The target is an IPExxxVDY family protein from Flavobacteriaceae: MQIHSLTLDDFSSSNYSLIGIHSTVEDYRLAYFLNLHLQLNLKRSKLDIDLKRKGIDAFFSLYEFTHNTTENSWYLISNYHKNKVVGNNLSLFSESQTVTYLLPERKKVDYFLKLEGDFNSVIINQTIEKINKISQVITSYSIDTNKLKSKESLIF

The starting binder is a nanobody, numbered sequentially along its chain: EVQLVESGGGLVQAGGSLRLSCAASGFTLSLYLMDWYRQAPGKQRVVVASITTRGRAKYSNSVKGRFTISRDNAKNTVYLQMNSLKPEDTAVYYCAARPRGTVLGSENHYWGQGTQVTVSS

Backbone model:
């Protein structure tokens, strides 16, 4: 047991904001719409977010953009990873999916937008308003990171 | 082969300072997130500082404002500057490396052997 500590809860005071996004479109399409509506240049990271803990081995897509002048960073993160499990006794209709969530306490959220840098509440609220105008987005809202139990998954 | 070697630990009076170093070999430091952990006697190992590949640092509340993590990719070395030390900072300090994209606390960390820091009152 290498990391079970109050210190991870201490990291909850880190300088980032988190927006939850409910959308059924694929990650690359959502990145495109966010780039268009927020004037960003999110690009697929060469490496996915890698979660390996106690028998869990999951990858979550990551798109990222950092402004050169402000050093503010934007991260679009998938919340789920679907693993297909094929049993030894196969049937024509027997296929199960195991779903691993990056933040299990927020299973209904499809994507997170993580904002690191100098983002005040006005900027966050304006961002949410712009995201909510995207027709392919069901809804978006700010997430209070102090109440998250899986905060370490957002440090990558 | 990957190696992390911590140095700079020792005995220091409360209010004093120490600078820990973590020398990396066998990999290119610039491709890794680097973490400092500590383990007090009888306690679990806990993270106190982390630095991204781009140099953005994060700290636990217990050390924020007193400790500074930094990296020197040219020297393949990570530092932990520890100021205003308190007896509760007494612990073995470990340097850890994780490839970019690996979440904090993943089992894929590379670890050093640790260096003892003792703060007397």

All structures here, and all gains, losses and ties in binding, are computed rather than measured.

Is K58Y a substitution I'd regret ordering? In the starting binder, Lys58 of CDR2 rests against target Phe11.

Result: No, predicted binding improves greatly. Tyr58 keeps that contact, reaches target Tyr16 and Ile155, and hydrogen-bonds to Lys114 and Glu116. Its ring probably suits the nonpolar patch while its hydroxyl serves the charged neighbours. This mutant becomes the working design.

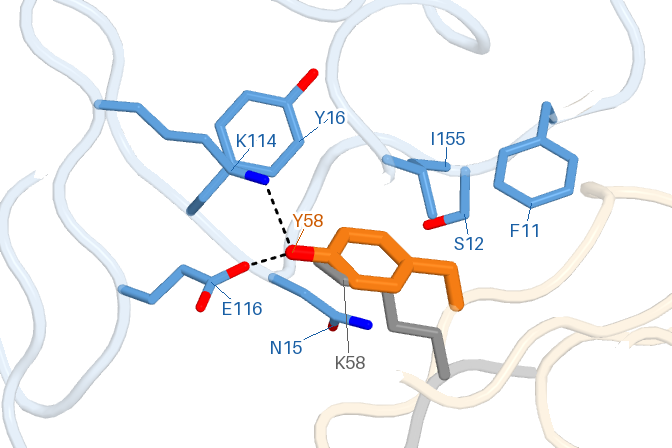
K58Y, with the old side chain gray, the new one orange, and target residues including Phe11, Tyr16, Lys114 and Glu116 blue. Here and below, any dashes link polar atoms that lie close in one sampled model; a bond that most other predictions lack is treated as absent in the text.

What is the verdict on A57P? The backbone of binder Ala57 hydrogen-bonds to target Asn15.

Result: Neutral, by prediction. The more rigid proline keeps that bond and adds no contact. The working design stays as it is.

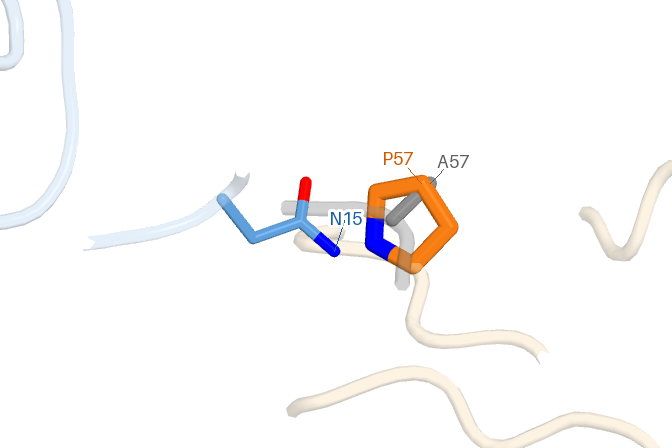
A57P beside target Asn15.

Does A57P together with H109R weaken or strengthen predicted binding? Binder Ala57 bonds to target Asn15, while His109 in CDR3 has no lasting contact.

Result: It strengthens predicted binding, and both substitutions are kept. Pro57 loses the bond and Arg109 only grazes target Ile3, but binder Gln44 now meets target His4, and binder Arg45 meets target Met1 and Ile3. Since A57P alone is neutral, H109R probably matters, perhaps through these framework contacts.

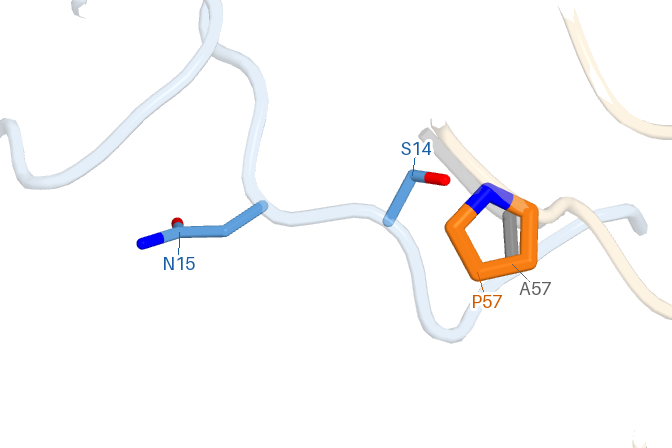
A57P near target Ser14 and Asn15.

Is the R56N mutant predicted to bind less well than the working design? Binder Arg56 forms a salt bridge with target Glu116 and bonds to the Glu71 backbone.

Result: No, it is expected to bind about as well. Asn56 hydrogen-bonds to target Glu116, which may offset the lost salt bridge. It is not kept.

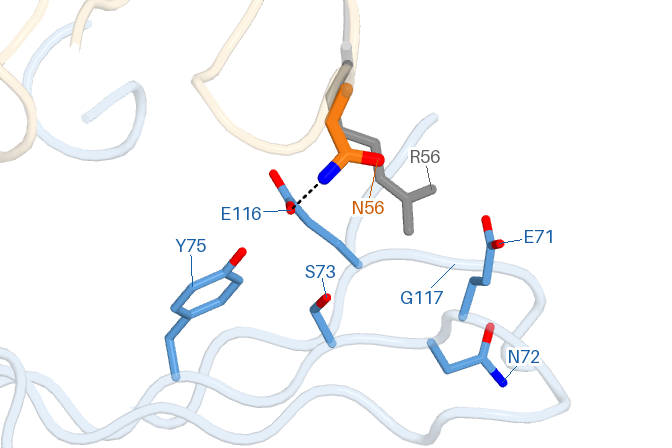
R56N with target Glu71 and Glu116.

Do V103T and L104V give better computed affinity than the working design? In CDR3, Val103 touches target Leu51 and Ser153 and pairs backbones with Asp50. Binder Leu104 touches target Phe11 and pairs backbones with Glu152 and Ile155.

Result: No, predicted affinity is far poorer. Thr103 loses target Leu51, and Val104 loses its backbone hydrogen bonds, touching only Glu152. Added polarity at 103, shorter reach at 104, or both may be responsible.

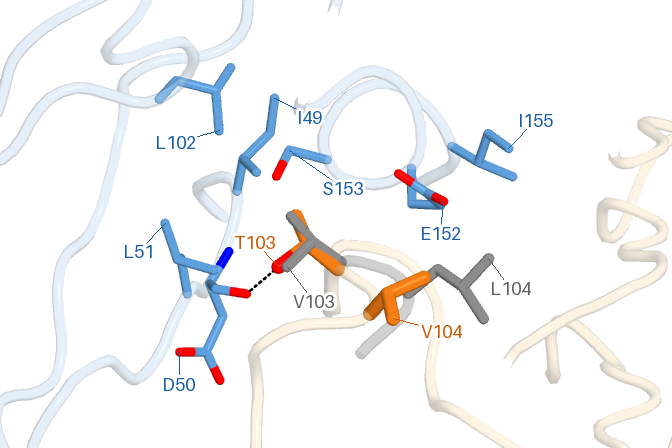
V103T and L104V among target Asp50, Leu51, Glu152 and Ile155.

Do L33N, R100H and Y110F weaken modelled binding? Binder Leu33 lies against target Phe156, binder Arg100 forms a salt bridge with target Glu64, and binder Tyr110 has no stable partner.

Result: No, they strengthen it in the prediction, and all join the working design. Asn33 hydrogen-bonds to the target's Phe156 backbone, His100 trades the salt bridge for contact with target Leu47, and Phe110 remains unengaged. Either new contact could help, but their effects cannot be separated.

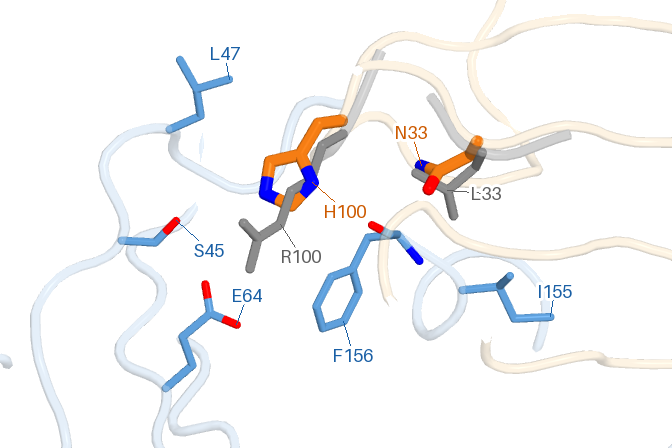
R100H and L33N with target Leu47, Glu64 and Phe156.

Would I regret ordering Y59Q? Binder Tyr59 pairs backbones with target Ser12.

Result: Not really; predicted binding is about the same. Gln59 keeps the bond, which apparently needs no particular side chain. The working design retains tyrosine.

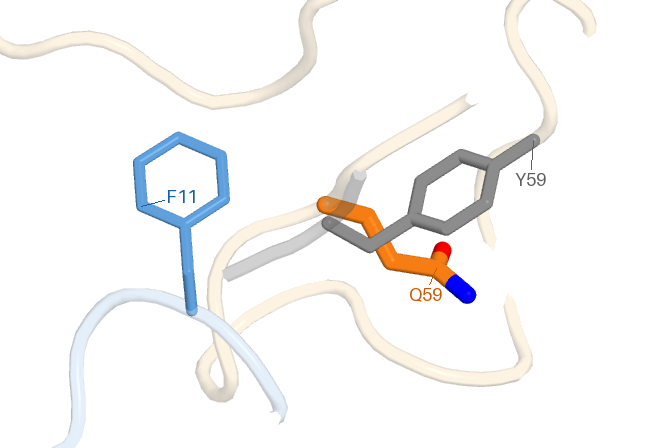
Y59Q near target Phe11.

What is the verdict on Y59F, S106T and R109F? Binder Tyr59 and Ser106 bond to the backbones of target Ser12 and Lys52 respectively, and binder Arg109 brushes target Ile3.

Result: Detrimental to predicted binding. Phe59 keeps its bond, Thr106 touches target Lys52 without bonding, and Phe109 disengages. Binder Leu104 and Glu107 also lose backbone bonds, suggesting a shifted CDR3, though no single substitution can be blamed.

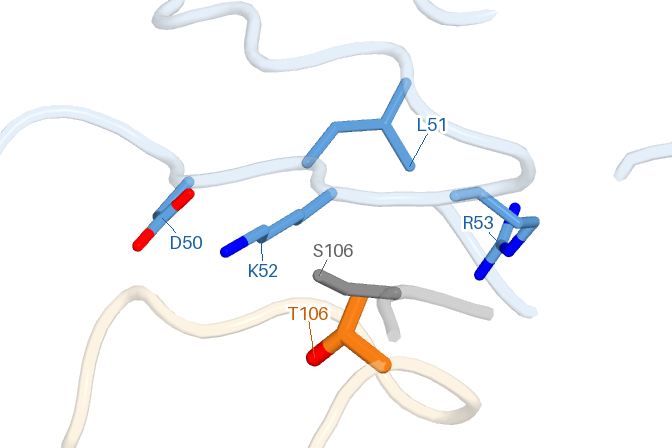
S106T beside target Lys52 and Arg53.

Do R54G, G105P and E107D weaken or strengthen computed binding? Binder Arg54 forms a salt bridge with target Glu64 and contacts Tyr75 and Phe156. Binder Gly105 skims target Arg53, and binder Glu107 bonds to the target backbone at Lys52 and Lys54.

Result: They weaken predicted binding greatly. Pro105 gains contact with target Leu8, Arg53 and Glu152, but Gly54 holds nothing and Asp107 scarcely reaches target Lys52. The lost polar contacts probably outweigh the added packing.

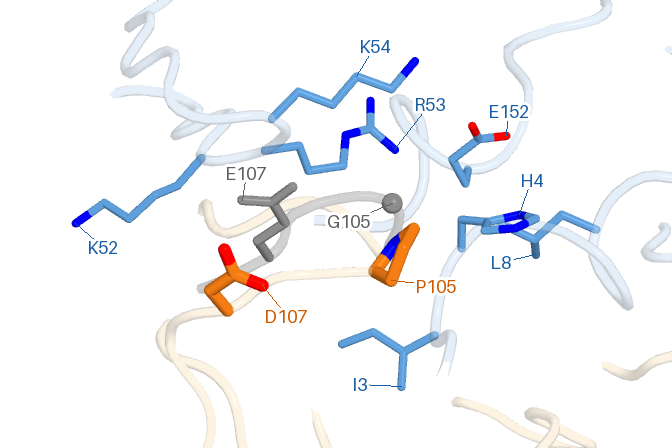
E107D and G105P with target Leu8, Lys52, Arg53 and Glu152.

Is the V103Y mutant expected to bind less well than the working design? Binder Val103 sits against target Leu51 and Ser153, pairing backbones with Asp50.

Result: Yes, it is predicted to bind far less well. Tyr103 keeps the packing but loses the pairing, and binder Ser106 and Glu107 lose hydrogen bonds too. The ring seems too bulky for the loop to stay seated.

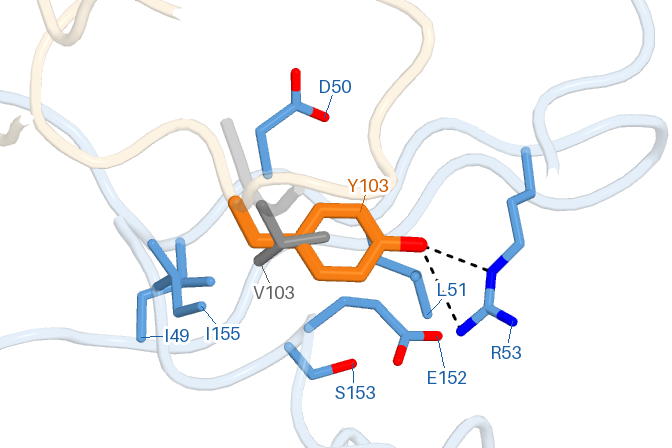
V103Y among target Asp50, Leu51 and Ser153.

Do N33S and T102V give better predicted affinity than the working design? Binder Asn33 bonds to the target's Phe156 backbone, and binder Thr102 lightly touches target Asp50, Ile155 and Phe156.

Result: No, computed affinity is about equal. Ser33 preserves the bond, suggesting that either small polar residue serves, and Val102 leans on target Asp50. Neither is carried forward.

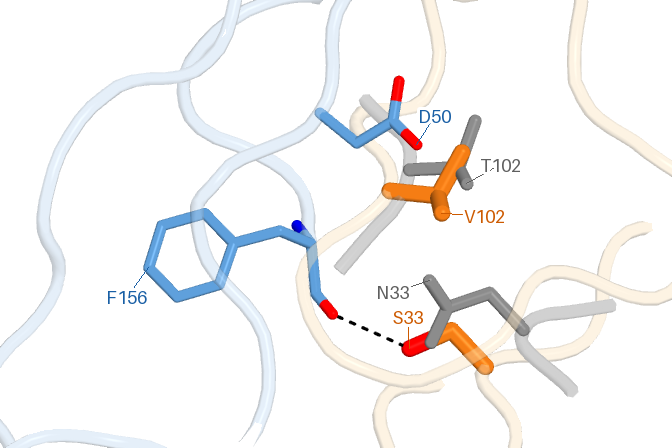
T102V and N33S with target Asp50 and Phe156.

Do Y59P, L104T and S106I weaken modelled binding? Binder Tyr59 and Ser106 bond to target Ser12 and Lys52 respectively. Binder Leu104 nestles among target Leu6, Phe11, Glu152 and Ile155.

Result: Yes, predicted binding falls. Pro59 keeps its bond, but Thr104 loses its backbone bonds and its contact with target Leu6 and Ile155, while Ile106 makes no lasting contact. New framework contacts with target Asp9 apparently cannot compensate for a looser CDR3.

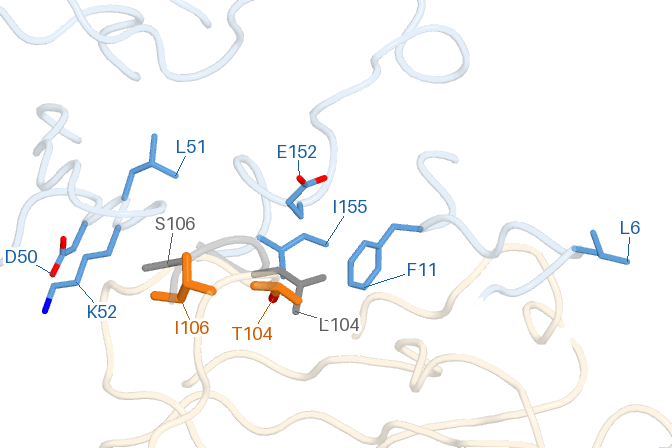
L104T and S106I with target Leu6, Phe11, Lys52 and Ile155.

Is Y58I with R109I an order I'd regret? Binder Tyr58 touches target Phe11, Ser14, Tyr16 and Ile155 and bonds to Lys114 and Glu116. Binder Arg109 grazes target Ile3.

Result: Probably; modelled binding gets worse. Ile58 retains only target Phe11 and Ile155, and Ile109 has no steady partner. Losing the ring and hydroxyl is the likelier cause, given K58Y, though R109I may contribute.

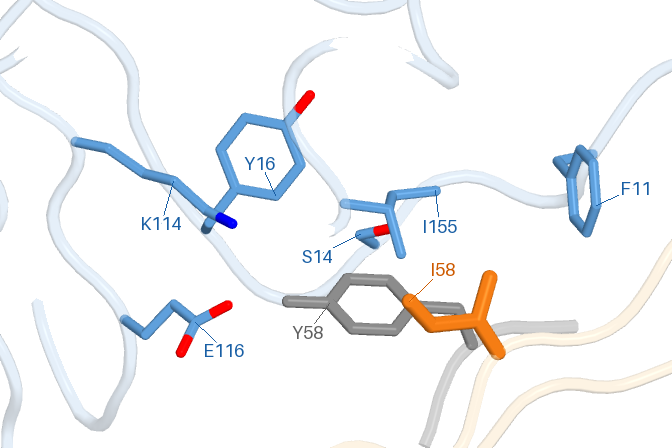
Y58I among target Phe11, Tyr16, Lys114 and Glu116.

What is the verdict on T102S, L104F and G105S? Binder Thr102 and Gly105 make only glancing contacts, while Leu104 sits against target Leu6 and Phe11 and pairs backbones with Glu152 and Ile155.

Result: Strongly detrimental, by prediction. Ser102 and Ser105 gain hydrogen bonds to target Asp50 and Arg53 respectively, but Phe104 loses the backbone pairing and target Leu6. A bulkier residue, or the loss of glycine's flexibility, may distort the loop.

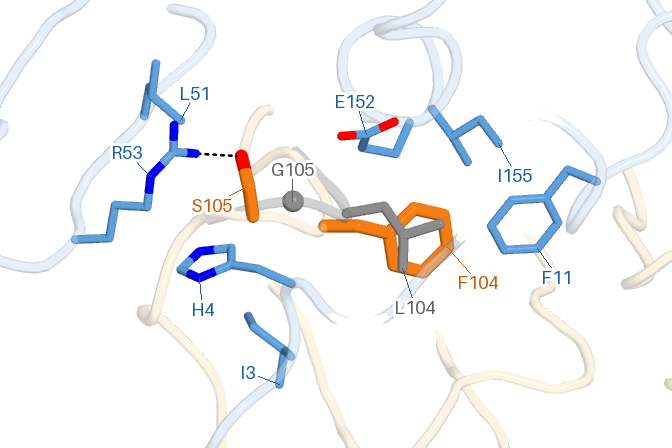
L104F and G105S with target Phe11, Arg53, Glu152 and Ile155.

Does V103W weaken or strengthen computed binding? Binder Val103 pairs backbones with target Asp50, beside Leu51 and Ser153.

Result: It sharply weakens predicted binding. Trp103 adds contact with target Glu152 and still bonds to Asp50, but no longer backbone to backbone. Binder Asn33, Ser106 and Glu107 lose hydrogen bonds. As with tyrosine, bulk probably displaces the loop.

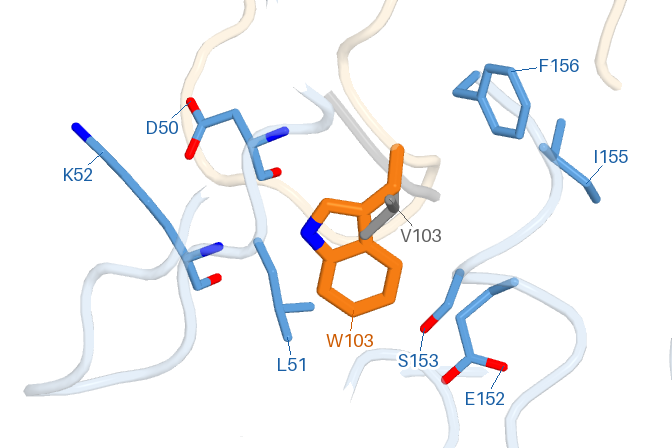
V103W among target Asp50, Leu51, Glu152 and Ser153.

Is a mutant with R98K, S106F and N108H predicted to bind less well than the working design? Binder Arg98 and Ser106 bond to the backbones of target Ile155 and Lys52 respectively. Binder Asn108 bonds to target Asp50 and touches Lys52.

Result: Yes, predicted binding is far worse. The mutant cannot be placed reliably on the target, so its contacts offer no explanation.

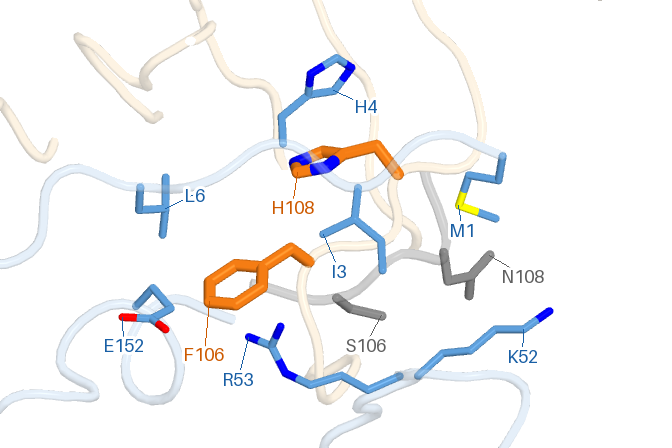
S106F and N108H laid onto the working design's pose, near target Lys52, Arg53 and Glu152.

The best design overall carries L33N, A57P, K58Y, R100H, H109R and Y110F, and is predicted to bind far better than the start: EVQLVESGGGLVQAGGSLRLSCAASGFTLSLYNMDWYRQAPGKQRVVVASITTRGRPYYSNSVKGRFTISRDNAKNTVYLQMNSLKPEDTAVYYCAARPHGTVLGSENRFWGQGTQVTVSS

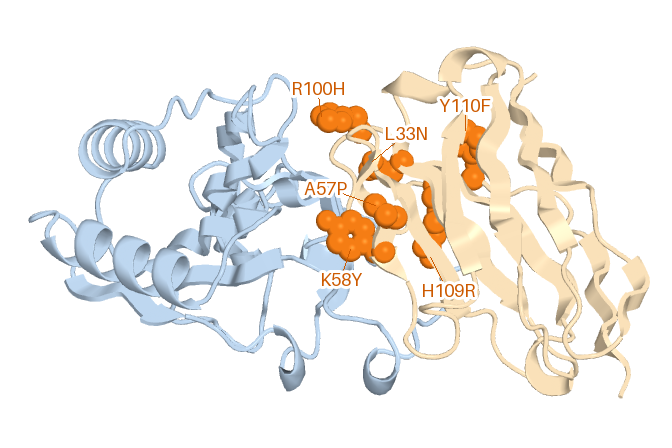
The final complex, with the target pale blue, the binder pale orange and side chains that differ from the start as orange spheres.

Against this target, the predictions favor tyrosine at binder position 58, with its ring against target Phe11, Tyr16 and Ile155 and its hydroxyl near Lys114 and Glu116. They also favor a CDR3 that pairs backbones with target Asp50, Lys52, Glu152 and Ile155. In the binder, that goes with compact, nonpolar Val103 and, judging from combined substitutions, aliphatic Leu104, flexible Gly105, small polar Ser106 and the long charged side chains of Glu107 and, in CDR2, Arg54.

Binder Arg109 and a small polar residue at 33 accompany predicted gains, while positions 56 and 59 tolerate some change. Avoid large aromatics at 103, and be wary of any substitution that adds side-chain contacts at the cost of CDR3's backbone hydrogen bonds.